# Designing a nanobody against a Brix domain-containing protein

A surface that mixes greasy side chains with lysines and glutamates poses a chemical problem: a binder must cover nonpolar atoms without stranding charges away from water. The target here, a Brix domain-containing protein from Candidatus Micrarchaeota, presented such a mixture. All structures and outcomes are model predictions, and experiments might show otherwise.

Target sequence: MYTTSRYASTETRELAKKMAKEKEEPYTARGKKTIDQLVDFARRKGEENITVVEEHEKKPTTFALIQIDELGRWKWKRG

Starting nanobody: EVQLVESGGGLVQPGGSLRLSCAASGYASNFDGDGWYRQAPGKGREFVAAILILGNTSYADSVKGRFTISRDNSKNTVYLQMNSLRAEDTAVYYCAAFDIDLNFTWYWGQGTQVTVSS

Numbering is sequential along each chain, not by an antibody scheme. Edited residues always belong to the binder. The starting design could not be placed reliably on the target.

## 1. Positions 32 and 52

With valine in place of Asp32 (CDR1) and tyrosine in place of Leu52 (CDR2), the design was predicted to bind worse than the start. Neither had a dependable pose, so contacts could not explain the difference.

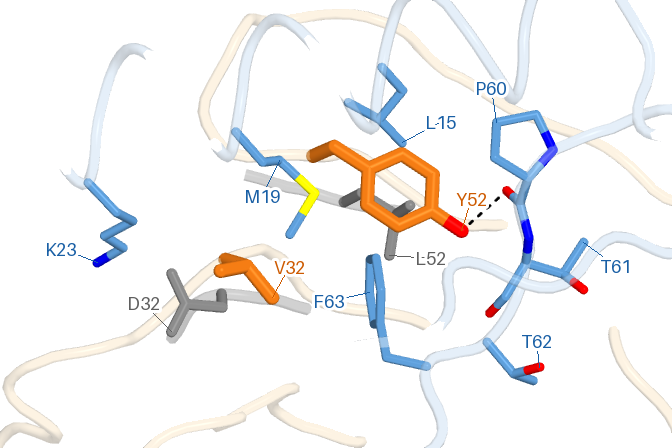
Tyrosine in place of Leu52 and valine in place of Asp32 near target Leu15, Lys23 and Phe63, with old side chains gray, new ones orange and target residues blue. These views use one predicted model apiece and draw its polar contacts as dashes; only those that persist from model to model count as bonds in the text.

## 2. Positions 54, 58 and 100

Methionine in place of Leu54 and asparagine in place of Ser58 (both CDR2), with lysine in place of Ile100 (CDR3), were predicted to be deleterious. The binder's placement remained uncertain.

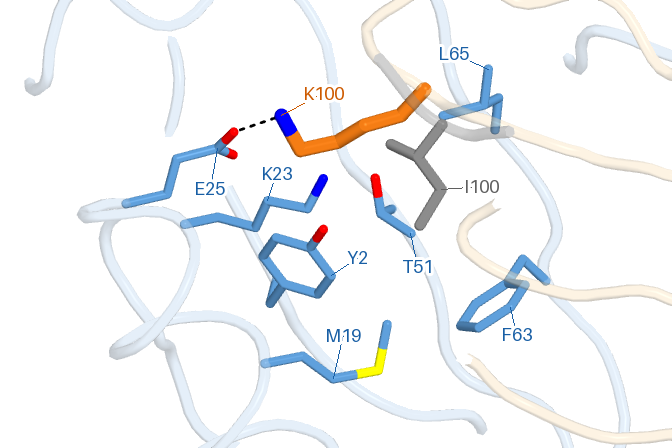
Lysine in place of Ile100, with target Met19, Thr51 and Phe63.

## 3. Positions 54, 58 and 101

Isoleucine in place of Leu54, aspartate in place of Ser58 and glutamine in place of Asp101 (CDR3) were also predicted to bind worse. Again there was no reliable interface to interpret.

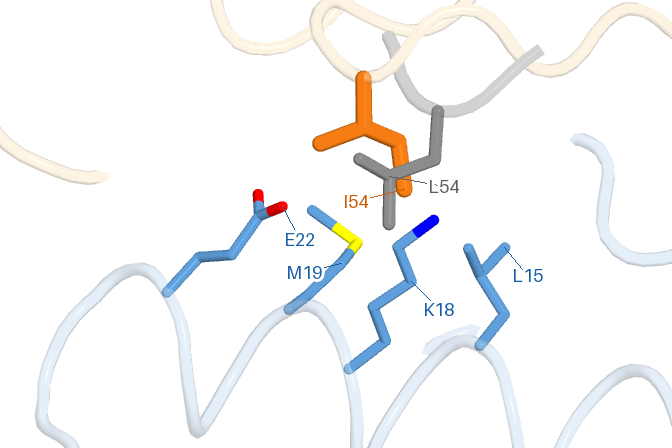
Isoleucine in place of Leu54, with target Leu15, Lys18, Met19 and Glu22.

## 4. Positions 54 and 59

Threonine in place of Leu54 and phenylalanine in place of Tyr59 (CDR2) were predicted to be deleterious, with the pose still unresolved. The start remained the best design so far.

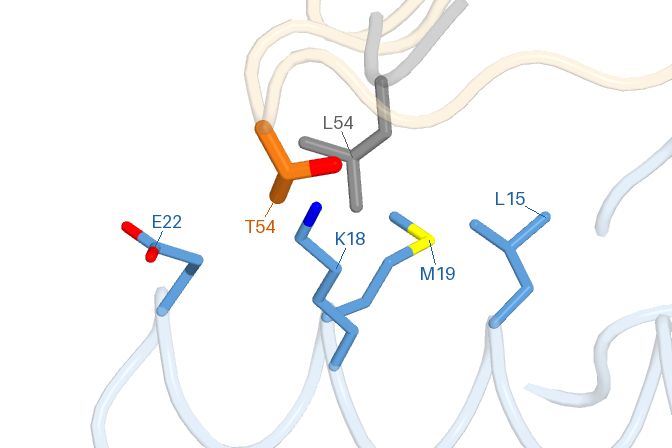
Threonine in place of Leu54, with target Leu15, Lys18, Met19 and Glu22.

## 5. Positions 30, 98 and 102

With serine in place of Asn30 (CDR1), and tyrosine in place of Phe98 and serine in place of Leu102 (both CDR3), the modelled interface improved. A credible pose emerged, with Tyr98 against Thr62 and Phe63 of a target strand. Neither serine touched the target consistently, although they may have affected loop shape, so tyrosine could not take sole credit. All three edits were carried forward.

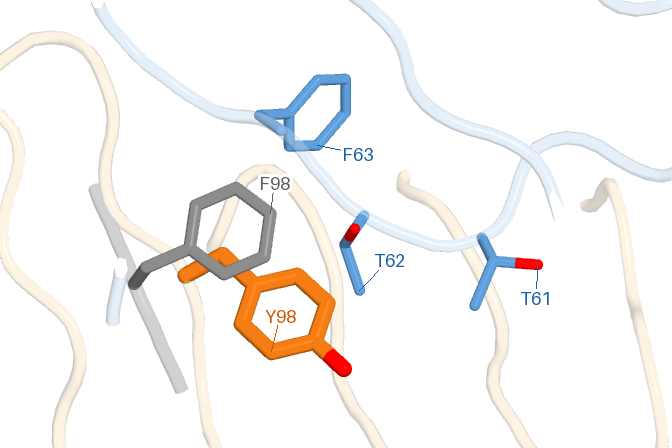
Tyrosine in place of Phe98, with target Thr61, Thr62 and Phe63.

## 6. Positions 52 and 54

Phenylalanine in place of Leu52 and valine in place of Leu54 were predicted to bind far better. Phe52 kept leucine's contacts with target Pro60, Thr61 and Phe63 and also reached Leu15, linking strand to helix. Leu54 had touched target Leu15 and Lys18, whereas Val54 lay along Lys18, Met19 and Glu22. The broad ring and compact valine plausibly fitted this surface better as a pair.

Neighbours shifted too. Binder Ile53 met target Met19, and binder Asn56 left Pro60 and moved its hydrogen bond from Glu11 to Lys18. Binder Ser58 traded contact with target Lys59 for a hydrogen bond to the Pro60 backbone. This became the best design so far.

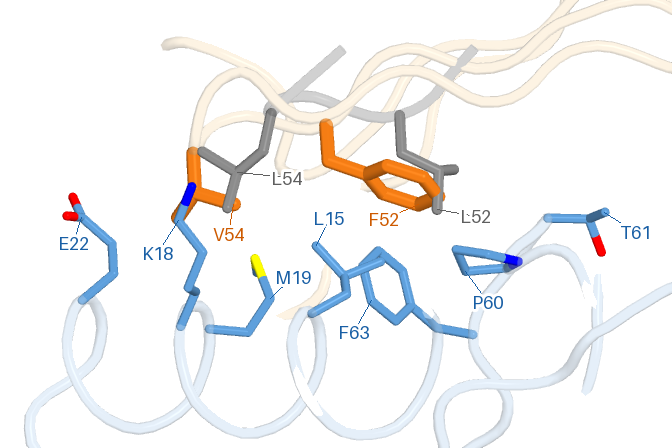
Phenylalanine in place of Leu52 and valine in place of Leu54, with target Leu15, Lys18, Met19, Pro60 and Phe63.

## 7. Positions 98, 104 and 105

Glutamate in place of Tyr98, isoleucine in place of Phe104 and serine in place of Thr105, all in CDR3, were predicted to bind far worse. The pose became unreliable. Tyr98 had rested on target Phe63, and Phe104 on Phe63, Ala64, Leu65 and Lys77, while Thr105 had no lasting contact. Removing both rings probably stripped nonpolar cover from the strand.

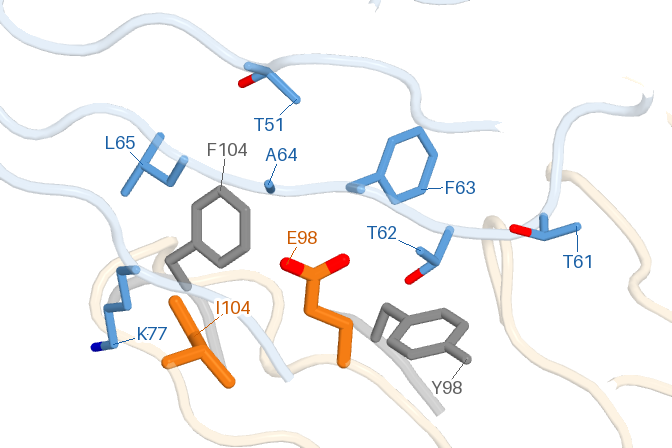
Glutamate in place of Tyr98 and isoleucine in place of Phe104, overlaid on the earlier pose with target Phe63, Leu65 and Lys77.

## 8. Positions 56 and 98

With threonine in place of Asn56 (CDR2) and glutamate in place of Tyr98, the modelled interface deteriorated sharply, leaving no trustworthy pose. Asn56 had touched target Leu15 and hydrogen-bonded to Lys18, which the shorter threonine might not reach. A carboxylate beside target Phe63 was again suspect.

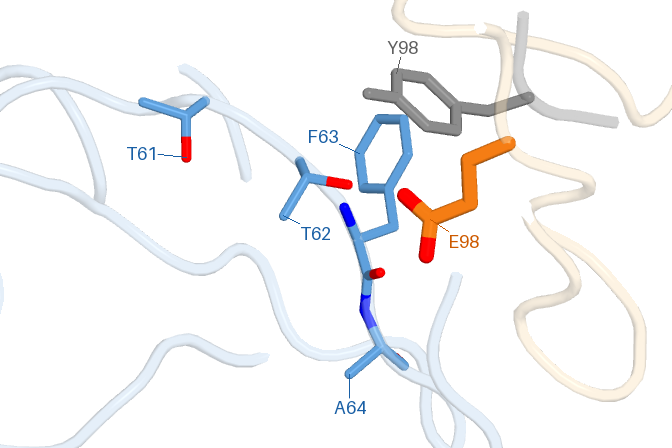
Glutamate in place of Tyr98, overlaid on the earlier pose with target Thr62 and Phe63.

## 9. Positions 33 and 98

Glutamine in place of Gly33 (CDR1) and glutamate in place of Tyr98 were predicted to be strongly deleterious, and the placement was lost. Gly33 had made no regular contact, though a side chain there could disturb the loop. Glu98, common to the last three designs, was the likelier cause, but it was never tested alone.

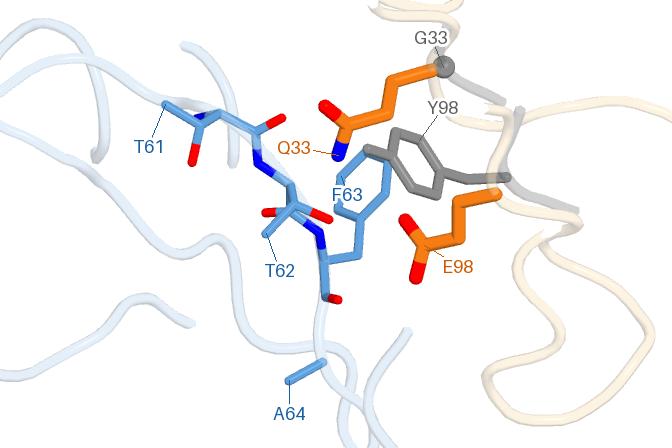
Glutamate in place of Tyr98 and glutamine in place of Gly33, overlaid on the earlier pose with target Thr62 and Phe63.

## 10. Positions 98, 103 and 104

Arginine in place of Tyr98, proline in place of Asn103 (CDR3) and tyrosine in place of Phe104 were predicted to bind far worse, without a settled pose. Positive charge seemed no better a substitute for the ring beside target Phe63. Proline may also have distorted the backbone through which Asn103 had hydrogen-bonded to target Lys77. The effect of Tyr104 could not be separated.

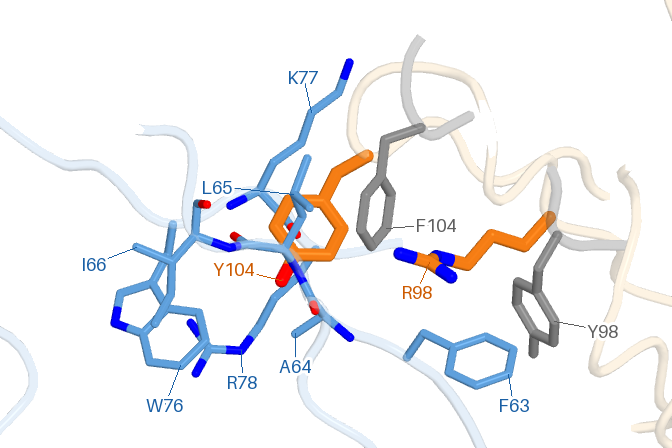
Tyrosine in place of Phe104 and arginine in place of Tyr98, overlaid on the earlier pose with target Phe63, Leu65 and Lys77.

## 11. Positions 56 and 59

Tryptophan in place of Asn56 and glutamine in place of Tyr59 were predicted to be neutral. Trp56 spread over target Glu11, Glu14, Leu15, Lys18 and Pro60, hydrogen-bonding to Glu11 instead of Lys18. Gln59, like tyrosine, only grazed target Lys59. The wider contact brought no net gain, perhaps because it covered charged residues that favor water. Neither edit was kept.

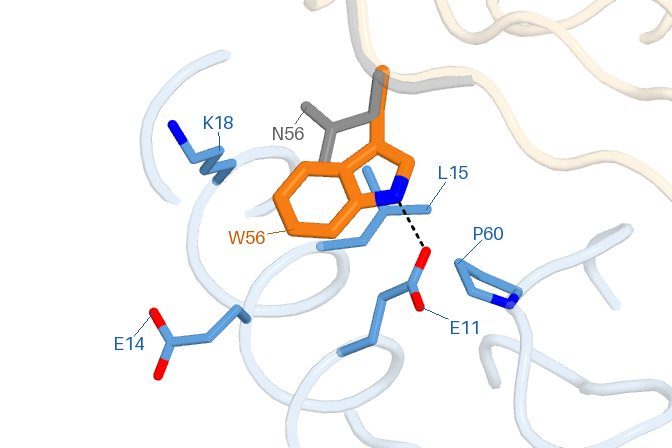
Tryptophan in place of Asn56, with target Glu11, Glu14, Leu15, Lys18 and Pro60.

## 12. Positions 32 and 52

With valine in place of Asp32 and methionine in place of Phe52, predicted binding was far worse and the pose uncertain. Valine could not keep aspartate's salt bridge to target Lys23, and flexible methionine probably filled the space between target Leu15 and Phe63 less well than a ring. Either could have been responsible.

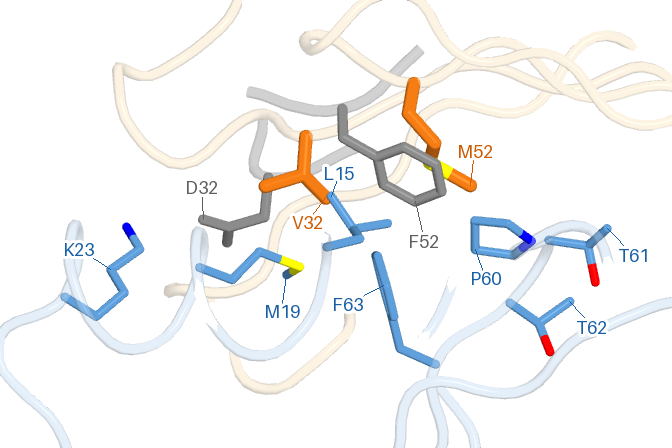
Methionine in place of Phe52 and valine in place of Asp32, with target Leu15, Lys23 and Phe63.

## 13. Positions 98, 100 and 104

Serine in place of Tyr98, phenylalanine in place of Ile100 and tyrosine in place of Phe104 were predicted to be strongly deleterious. No convincing pose remained. All three original residues had touched target Phe63. Serine was probably too small to cover it, and a rigid ring at 100 may have crowded it.

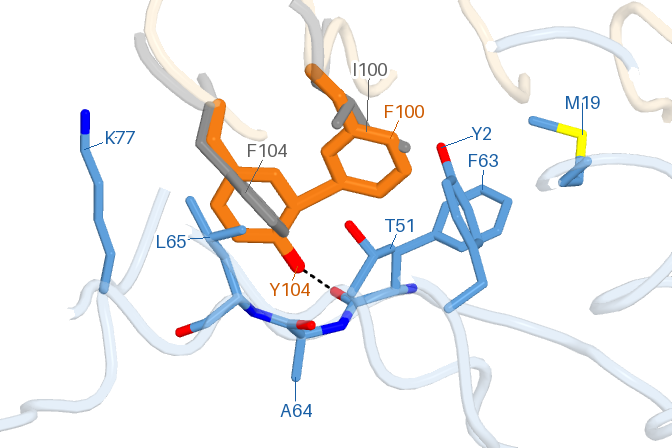
Tyrosine in place of Phe104 and phenylalanine in place of Ile100, with target Thr51, Phe63 and Leu65.

## 14. Positions 52, 58 and 59

With proline in place of Phe52, glycine in place of Ser58 and tryptophan in place of Tyr59, the modelled interface deteriorated greatly and lost its defined pose. Proline removed the ring linking helix and strand, and glycine removed the hydroxyl that could bond to target Pro60's backbone. Position 59 had been peripheral, making it the weaker suspect.

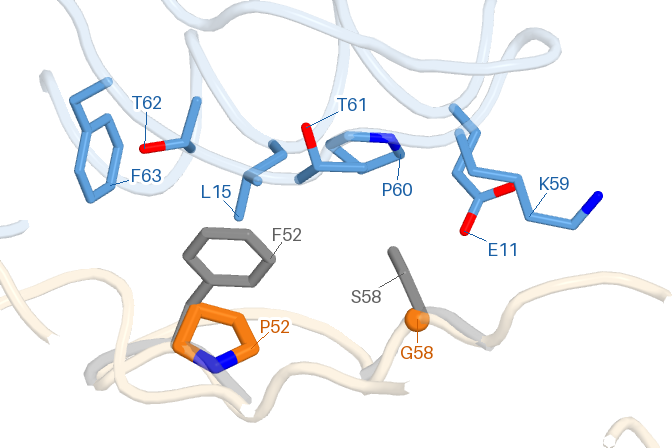
Proline in place of Phe52 and glycine in place of Ser58, overlaid on the earlier pose with target Leu15, Pro60 and Phe63.

## 15. Positions 54 and 101

Glycine in place of Val54 and threonine in place of Asp101 were predicted to bind far worse, although a pose survived. Valine's packing against target Lys18, Met19 and Glu22 gave way to a backbone hydrogen bond to Lys18. Aspartate's salt bridge to target Lys23 became a hydrogen bond from threonine.

Binder Ile100 also left target Phe63, and binder Lys64 approached the like-charged target Lys59. New contacts, from binder Tyr37 to the target's Thr61 backbone and binder Ser58 to Pro60, apparently could not compensate.

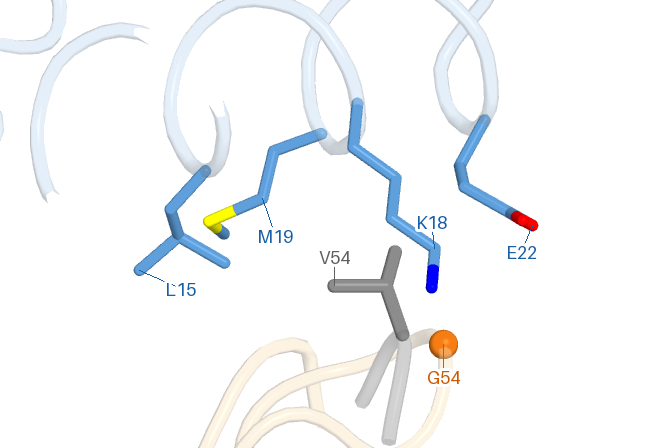
Glycine in place of Val54, with target Leu15, Lys18, Met19 and Glu22.

## 16. Positions 52 and 59

Valine in place of Phe52 and leucine in place of Tyr59 were predicted to be strongly deleterious, with no reliable placement. Since position 59 had accepted glutamine in design 11, the likelier cause was that valine could not span target Leu15, Pro60, Thr61 and Phe63.

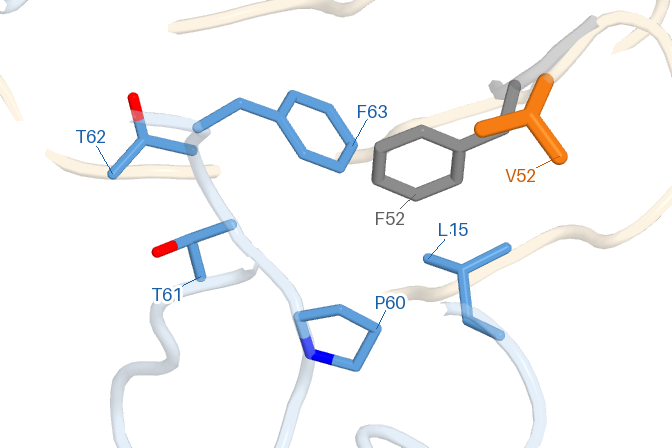
Valine in place of Phe52, with target Leu15, Pro60, Thr61 and Phe63.

## 17. Positions 100 and 104

Methionine in place of Ile100 and tyrosine in place of Phe104 were predicted to bind better. Met100 kept contact with target Phe63 and extended to Thr51, as a long, flexible chain can. Tyr104 left target Phe63 and Ala64, lay against Asn49 and Leu65, and made a backbone hydrogen bond with Lys77. Binder Asp32 gained contact with target Met19 and Phe63, and binder Trp106 hydrogen-bonded to the Phe63 backbone.

Both edits were carried forward, their shares unresolved. Tyr104's presence here suggested that the accompanying edits had driven the losses in designs 10 and 13.

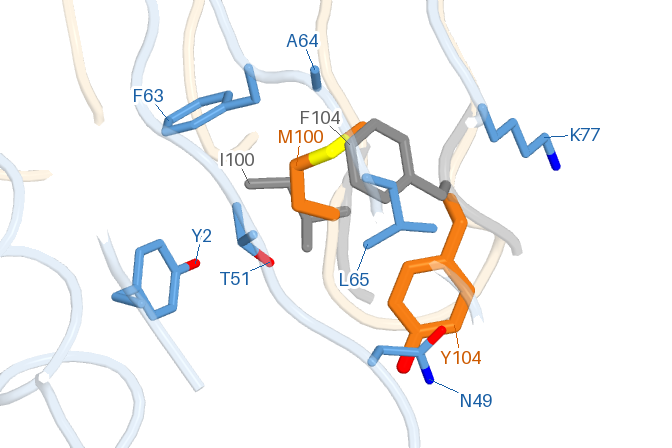
Tyrosine in place of Phe104 and methionine in place of Ile100, with target Asn49, Thr51, Phe63, Leu65 and Lys77.

## 18. Positions 32 and 59

Tyrosine in place of Asp32 and glutamate in place of Tyr59 were predicted to bind far worse than the best design so far, and the pose became doubtful. Asp32 had fitted against target Met19 and Phe63 while pairing with Lys23. Losing that charge and adding bulk probably mattered more than the edit at position 59, which had only brushed target Lys59.

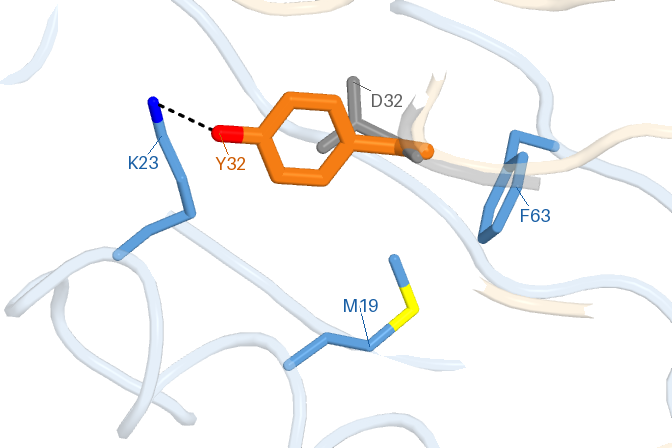
Tyrosine in place of Asp32, with target Met19, Lys23 and Phe63.

## What the predictions favor

Design 17 was the best overall and was predicted to bind far better than the start. It combined the edits of designs 5, 6 and 17.

Final nanobody: EVQLVESGGGLVQPGGSLRLSCAASGYASSFDGDGWYRQAPGKGREFVAAIFIVGNTSYADSVKGRFTISRDNSKNTVYLQMNSLRAEDTAVYYCAAYDMDSNYTWYWGQGTQVTVSS

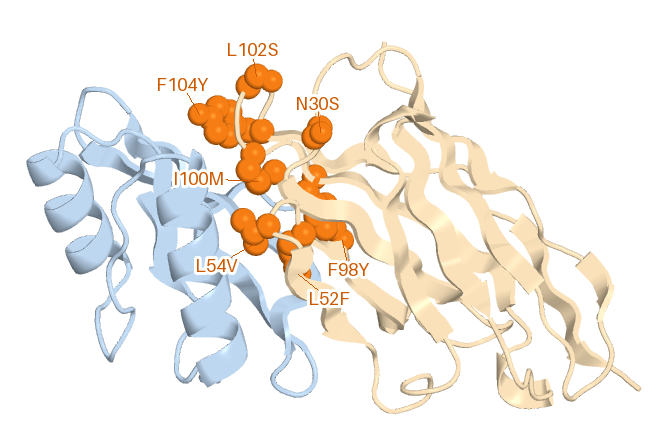
The final complex, with the target pale blue, the binder pale orange and side chains that differ from the start as orange spheres.

The predictions favor nonpolar cover around target Phe63 and the neighbouring helix: phenylalanine at binder position 52, tyrosine at 98, flexible methionine at 100 and compact valine at 54, beside Ile53. Tyr104 and Trp106 extended the modelled interface toward target Leu65 and Lys77, while framework Phe47 lay against target His56 and Thr61.

Around that core, they favor aspartates at binder positions 32 and 101 for target Lys23, and serine at 58 for the Pro60 backbone. Framework Asp61 paired with target Lys59, though close to the like-charged Glu57. Positions 56 and 59 accepted some change without predicted gain.

Every design altered several positions, so the cautions are inferences. The predictions argue against charged or small residues at 98, giving up phenylalanine at 52, glycine at 54, and removing either aspartate that faced target Lys23.